# Nanobody edits against mRNA interferase EndoA

The target is mRNA interferase EndoA from Eubacteriales.

Target sequence: MEMELKKYDIVIADFGEDEFAGEQAGVRPCVIIQNNTGNKHSCTTIVMALTTKIKKLRQPTHFLLIPGSDNGLRQESMVLGECIRQISKERIIGKIGSVENTDDRSEIKRVYNANFGED

Starting nanobody, numbered sequentially: QVQLVESGGGLVQAGGSLKVSCAASGRTSSIEIVAWFRQAPGKEREFVSGIIRAGYISYADSVKGRFTISRDNTKNTVSLQMDSLKPEDTAVYYCAARERRTGSIRNERLYNYWGQGTQVTVSS

Co-folded model of the target and the binder:
């Protein structure tokens, strides 16, 4: 009964309770950033968390993702490039959409690179 | 201690529209997910659509773009608007609810409460 997951899918995941300050918690949307070979073969995936708490719009690891018919969001949500996490697929409740817009995909890559990549 | 009652089923021609509704009563504050499942004759029950307490919505691929799930919290009602109906949509439609947050929305085994179902028949 595993969901088929692809990079750029928007999924709802249960991150659990906030046991340590600063960690993302609760039921929230996230974007799949793991490559599709990993998504097919692993019991885990890699995500960037989204939040509706819109703060620090100019932080380089943040991208404000606008609701669209493709992504399934109903509110503006901040993609948090600093909140990268491996999660079990069992944390995933369901898929609500996928980022199809190429500009949005480029922005997601940019916020990932703001943390780790330069070139 | 949650009861679910479906309504709105019926007979409709292909290409038509129908709305089914699910009214919840009892201790509904513990419900995390409400979903619609359907079972066609001779087939296994399958997920159609679901809505999470926070408002996030998921659809089966076969109905995405044609079906719209909605929730009215003041009436404790979840509805499924079904447009562009096809004969393959013919089934008994079940409303289901669960308290568990974790686990696939499509996994019917995680749902605590079930309605009796409402028949939807789409003629060609």
């Amino acid at each position: 009964m595993e969901m088929e997951l692809k990079k750029y899918d928007i999924v709802i995941a249960d991150f659990g309770e906030d046991e340590f300050a600063g960690e993302q918690a609760g039921v929230r949307p996230c974007v799949i950033i793991q490559n599709n070979t990993g998504n097919k073969h692993s019991c885990t995936t890699i995500v960037m968390a989204l939040t509706t708490k819109i703060k620090k719009l100019r932080q380089p690891t943040h991208f404000l993702l606008i609701p669209g018919s493709d992504n399934g969001l109903r509110q503006e949500s901040m993609v948090l490039g600093e909140c990268i996490r491996q999660i079990s697929k069992e944390r995933i409740i369901g898929k609500i959409g996928s980022v199809e817009n190429t500009d949005d995909r480029s922005e997601i890559k940019r916020v990932y690179n703001a943390n780790f990549g330069e070139d | 201690q949650v009861q679910l009652v479906e309504s709105g089923g019926g007979l409709v021609q292909a290409g038509g529209s129908l709305k089914v509704s699910c009214a919840a009563s009892g201790r509904t504050s513990s419900i995390e997910i409400v979903a619609w499942f359907r079972q066609a004759p001779g087939k296994e029950r399958e997920f159609v659509s679901g809505i999470i307490r926070a408002g996030y919505i998921s659809y089966a691929d076969s109905v995405k773009g044609r079906f719209t799930i909605s929730r009215d919290n003041t009436k404790n009602t979840v509805s499924l608007q079904m447009d562009s109906l096809k004969p393959e949509d013919t089934a008994v439609y079940y409303c289901a609810a669960r308290e568990r947050r974790t686990g696939s929305i499509r996994n019917e085994r995680l749902y605590n409460y079930w309605g009796q179902g409402t028949q939807v028949t789409v003629s060609s």

All structures here are modeled, so every effect on binding is a prediction, not a measurement.

## CDR2 and CDR3 against the target's strands

Problem: What does I51L/Y56M/R101G/G103A do to the starting nanobody? Y56 packs on target I12, P29 and I96, while R101 salt-bridges target D14 and rests on V27. I51 grazes target R74, and G103 grazes E90, I92 and I93.

Solution: The edits are predicted to destabilize the complex, leaving no reliable pose. Losing both a ring and a charge pair may be responsible, though no edit is isolated.

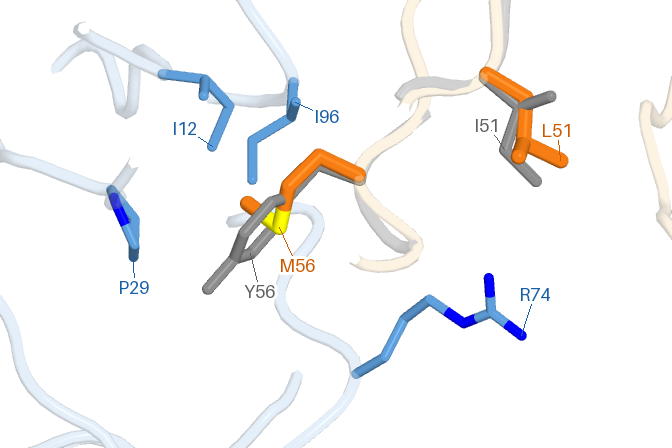
Y56M and I51L overlaid on the earlier pose, with old side chains gray, new ones orange, and target I12, P29, R74 and I96 blue. These views use one predicted model apiece and draw its polar contacts as dashes; the discussion ignores those that don't recur across predictions.

Problem: What follows from I52V, where the CDR2 isoleucine packs on target I12 and I93?

Solution: Destabilization is predicted, and the start remains the best design so far. The placement is uncertain, so contacts cannot explain why this small trim matters.

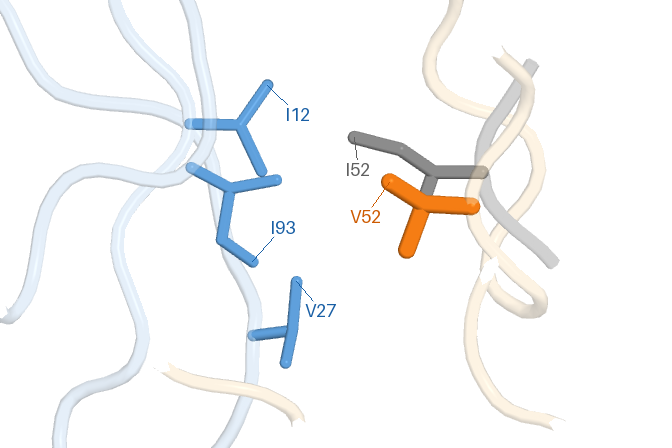
I52V with target I12, V27 and I93.

Problem: How does I52T/T102S compare? I52 lies against target I12 and I93, and T102 in CDR3 brushes target D14, E90 and R91.

Solution: Predicted stability is about unchanged, and neither edit is kept. T52 only skims target I93, while S102 hydrogen-bonds to D14. Binder Y56 trades target P29 for I93, G94 and K95, and binder S58 and I105 each lose a contact. Gains and losses may cancel.

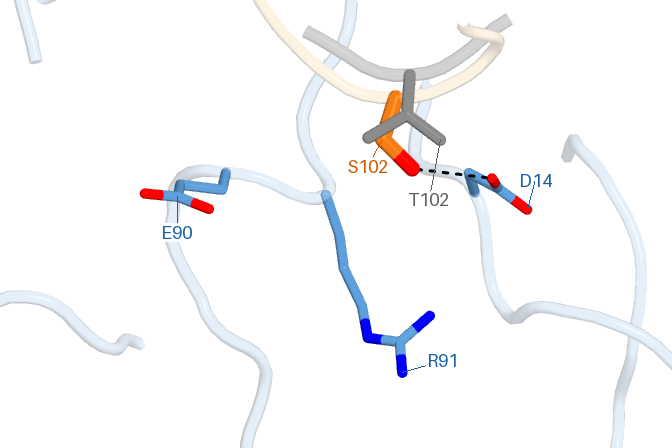
T102S with target D14, E90 and R91.

Problem: What happens with G103L, at a CDR3 glycine lightly touching target E90, I92 and I93?

Solution: Leucine is predicted to destabilize the complex, and no dependable pose emerges. The loop may need glycine's small size or backbone freedom here.

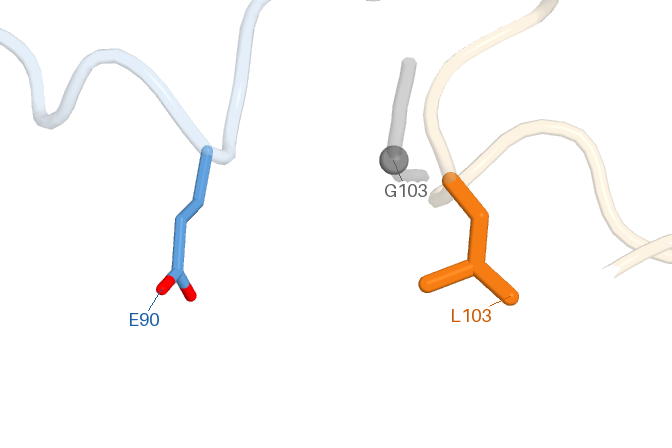
G103L overlaid on the earlier pose, with target E90.

Problem: What is the effect of R101Y, given the arginine's salt bridge to target D14 and packing on V27?

Solution: The complex is predicted to be destabilized, with its arrangement unresolved. Tyrosine can pack but has no positive charge, so the likely cost is the pairing with D14.

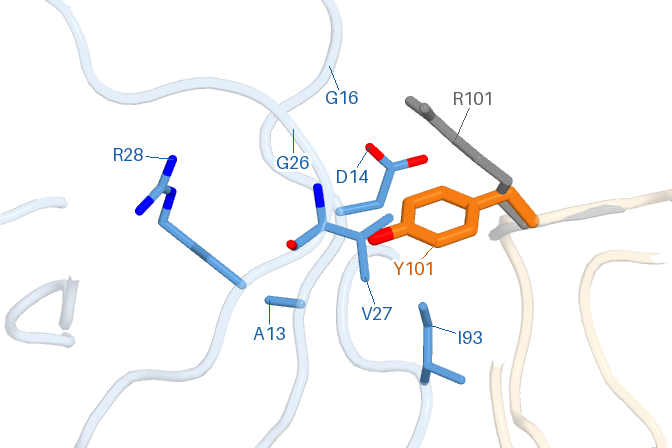
R101Y overlaid on the earlier pose, with target D14, G16, V27 and their neighbors.

Problem: How does I52T/E99V fare? I52 packs on target I12 and I93, while E99 in CDR3 has no consistent target contact.

Solution: This pair is predicted to destabilize the complex and yields no trustworthy pose. Since I52T was tolerated alongside T102S, either E99 helps shape the loop or T52 needs compensation.

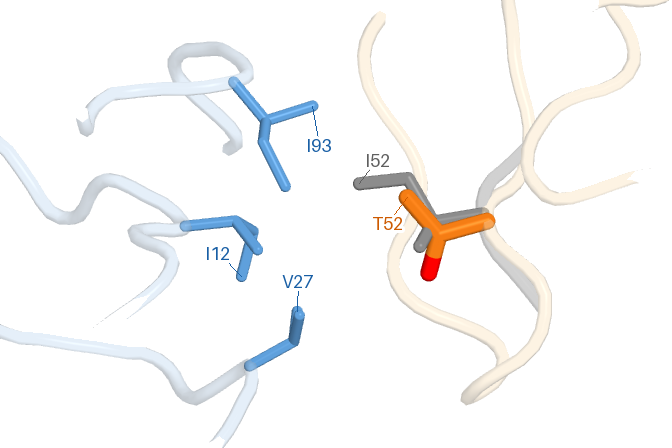
I52T with target I12, V27 and I93.

Problem: What comes of I105F/L110F? I105 packs on target I93 and shares a backbone hydrogen bond with it, whereas L110 makes no steady target contact.

Solution: The prediction is a destabilized complex of uncertain geometry, so the start is still the best design so far. A ring at 105 might crowd the backbone pairing, but L110F could also disturb CDR3.

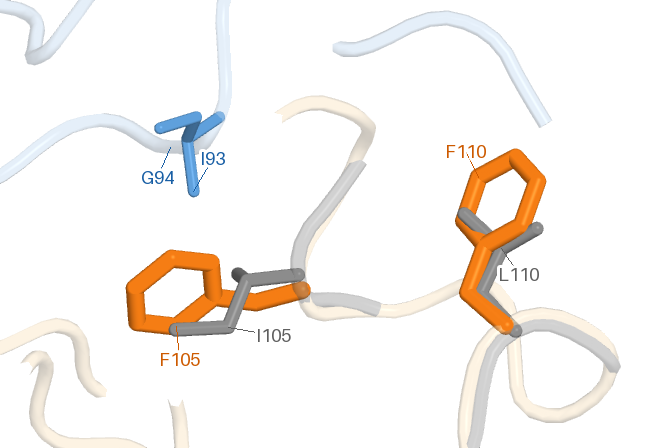
I105F and L110F overlaid on the earlier pose, with target I93 and G94.

## The middle of CDR3

Problem: What does T102S/S104N change? T102 sits loosely by target D14, E90 and R91, and S104 by target M3, I92 and I93.

Solution: The edits are predicted to stabilize the complex, and both carry forward into the best design so far. S102 hydrogen-bonds to target D14, on which binder R101 now packs. N104 packs on target M3 and pairs backbones with I92. Firmer CDR3 anchoring apparently outweighs contacts lost by binder I52, Y56 and S58, though neither edit is tested alone.

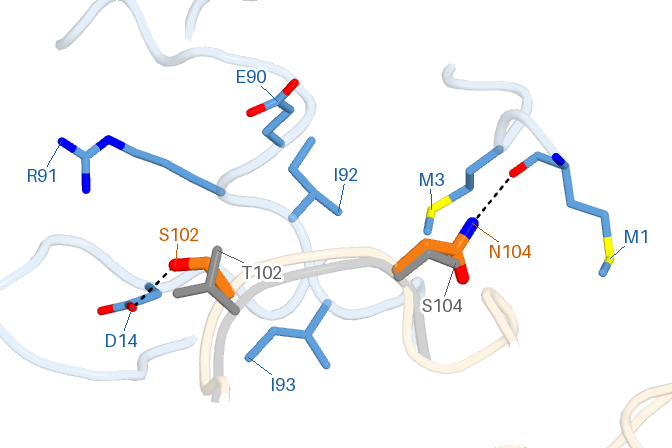
S104N and T102S with target M3, D14, I92 and nearby residues.

Problem: Where does R101H/N104I lead? R101 now salt-bridges target D14 and E17 and packs on D14 and V27. N104 contacts target M3 and the I92 backbone.

Solution: It is predicted to destabilize the complex greatly, with no credible pose. Histidine is shorter and mostly neutral, so it probably cannot serve both acids. Branched isoleucine may also strain the loop.

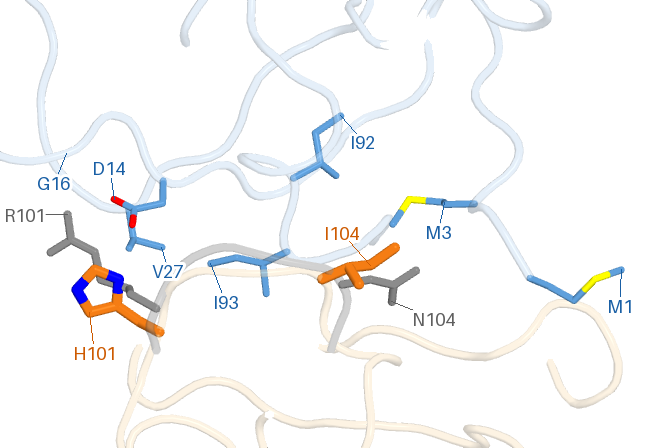
R101H and N104I with target M3, D14, V27, I92 and their surroundings.

Problem: What about N104R alone, replacing the asparagine that packs on target M3 and bonds through its backbone to I92?

Solution: Arginine is predicted to destabilize the complex, and the binder's position is unclear. A long, charged side chain may fit poorly beside these nonpolar residues.

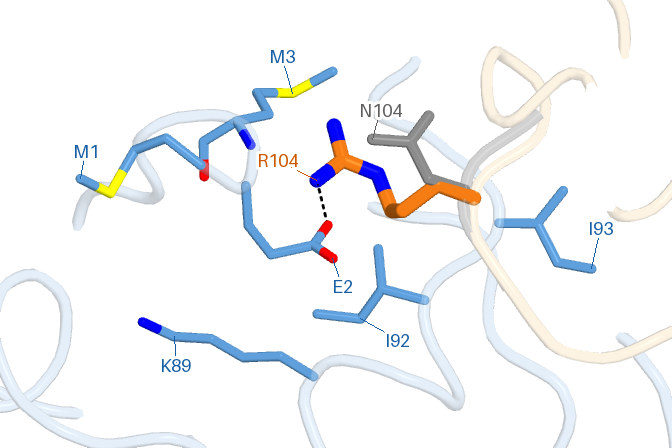
N104R with target M1, E2, M3, K89, I92 and I93.

Problem: How does the complex respond to S102F, where serine hydrogen-bonds to target D14?

Solution: A large destabilization is predicted, without a settled pose. Phenylalanine lacks the hydroxyl and probably overfills a polar spot that accommodates serine or threonine.

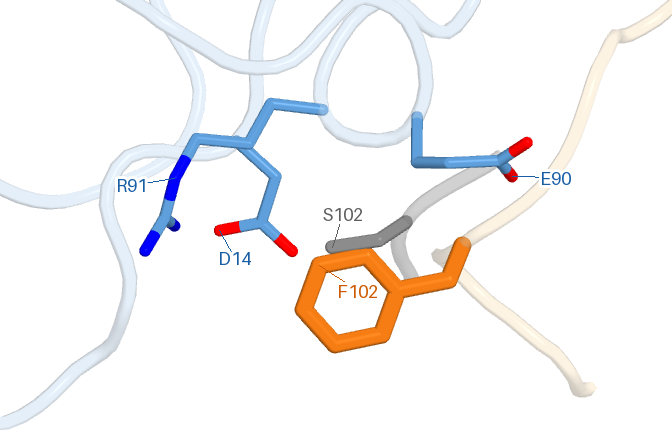
S102F with target D14, E90 and R91.

## Around binder positions 56, 100 and 104

Problem: What results from Y56W/R100K/N104L/I105A? Y56 packs on target I12, G94, K95 and I96 and hydrogen-bonds to the K95 backbone. R100 salt-bridges target E90, N104 touches target M3, and N104 and I105 pair backbones with target I92 and I93.

Solution: Predicted stability holds roughly level, and the edits are not retained. W56 packs on target I12, P29 and I96, K100 loses the salt bridge, and L104 packs on target M3 and I92. Both backbone bonds survive, which may explain the tolerance, since they require no particular side chain.

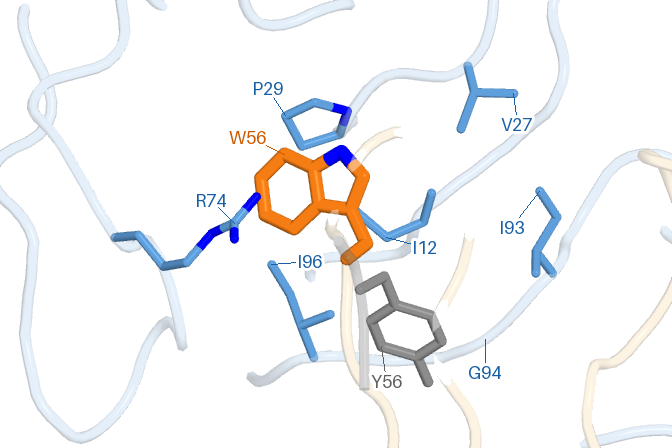
Y56W with target I12, P29, I96 and adjacent residues.

Problem: What does Y56L/R100H bring? Y56 contacts target I12 and G94 through I96, and R100 pairs with target E90.

Solution: The pair is predicted to destabilize the complex severely, leaving no convincing pose. Giving up the aromatic surface and the salt bridge together may contribute.

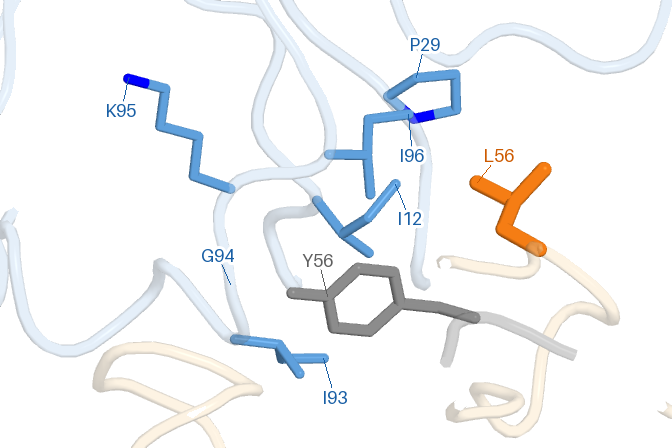
Y56L with target I12, P29 and I93 through I96.

Problem: How does I33Q/N104S turn out? I33 in CDR1 just reaches target I93, and N104 engages target M3 and I92.

Solution: The complex is predicted to be strongly destabilized, and its pose is doubtful. Returning to serine may loosen the hold on M3, while glutamine puts a polar group near nonpolar I93. Their shares cannot be separated.

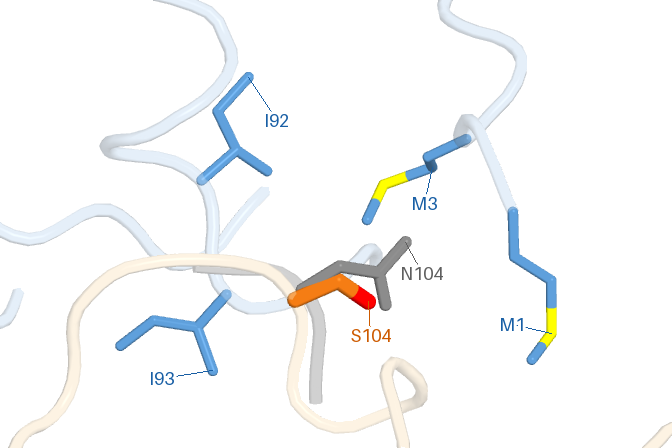
N104S overlaid on the earlier pose, with target M1, M3, I92 and I93.

Problem: What happens with Y56L/R100I, again replacing the ring on target I12 and G94 through I96 and the arginine paired with target E90?

Solution: These edits are predicted to destabilize the complex, so the T102S/S104N variant stays the best design so far. L56 packs on target I12, R28 and P29 but lacks the K95 hydrogen bond, and I100 has no steady contact. The milder loss than with Y56L/R100H suggests that isoleucine suits position 100 better than histidine does.

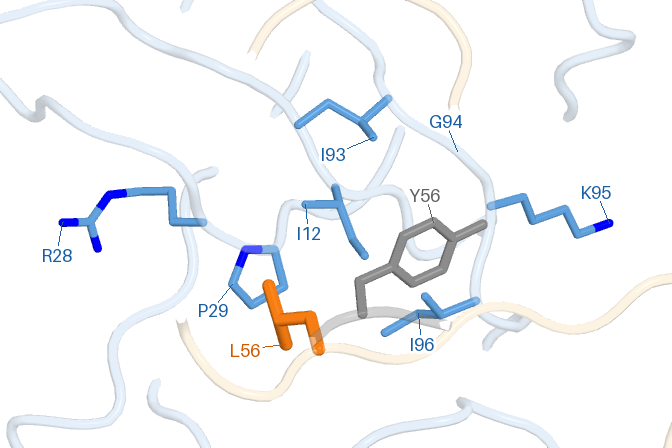
Y56L with target I12, R28, P29 and I93 through I96.

## The flanks of CDR2 and CDR3

Problem: What does S58I do? This CDR2 serine initially hydrogen-bonded to the target K95 backbone but now has no lasting contact.

Solution: It is predicted to stabilize the complex substantially and joins the best design so far. I58 packs on target I93 and G94, probably covering nonpolar surface that serine left open. Binder Y56 also gains packing on target R28 and P29, and binder R101 hydrogen-bonds to the target G16 backbone.

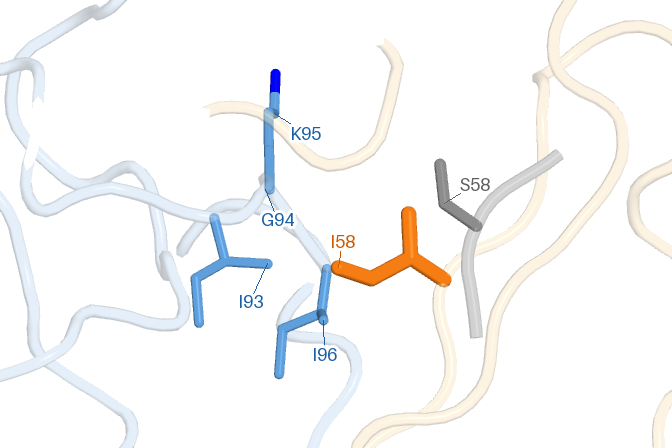
S58I with target I93, G94, K95 and I96.

Problem: What is the result of I52T/A54E/R106M/N112D? I52 packs on target I93, A54 grazes target V27, and neither R106 nor N112 touches the target consistently.

Solution: Together they are predicted to stabilize the complex, and all are kept. E54 packs on target V27 and M106 on target M1, while T52 only brushes I93 and D112 makes no steady contact. The added packing may explain the gain, but no single edit can be credited.

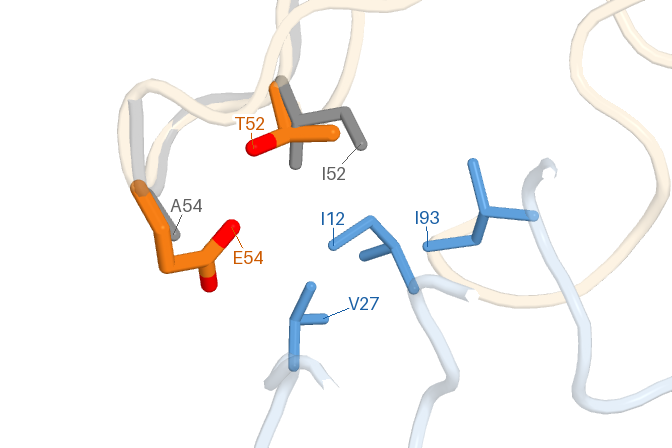
I52T and A54E with target I12, V27 and I93.

## What EndoA wants from a binder

The overall best design carries I52T/A54E/S58I/T102S/S104N/R106M/N112D. Its interface is confidently modeled, and it is predicted to form a far more stable complex than the start.

Final sequence: QVQLVESGGGLVQAGGSLKVSCAASGRTSSIEIVAWFRQAPGKEREFVSGITREGYIIYADSVKGRFTISRDNTKNTVSLQMDSLKPEDTAVYYCAARERRSGNIMNERLYDYWGQGTQVTVSS

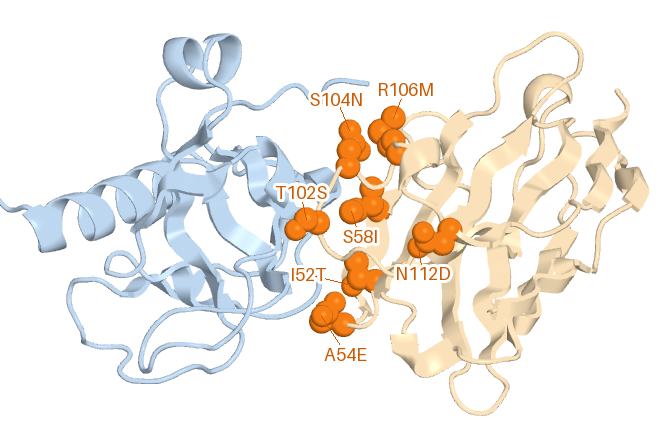
The whole final complex, with the target pale blue, the binder pale orange and changed side chains as orange spheres.

In CDR3, the predictions favor arginine at 101 for target D14 and E17, a small hydroxyl at 102 for D14, and glycine at 103. Binder positions 103 to 105 pair backbones with target E90, I92 and I93. Asparagine suits 104 beside target M3, with leucine tolerated in one combination.

In CDR2, they favor an aromatic residue at 56 over target I12 and P29, and isoleucine at 58 against target I93 and G94. Packing from binder E54 and M106 onto target V27 and M1 has support only as part of a group of edits.

The predictions argue against removing the charge at 101, adding bulk at 102 or 103, and placing arginine at 104 or valine at 52.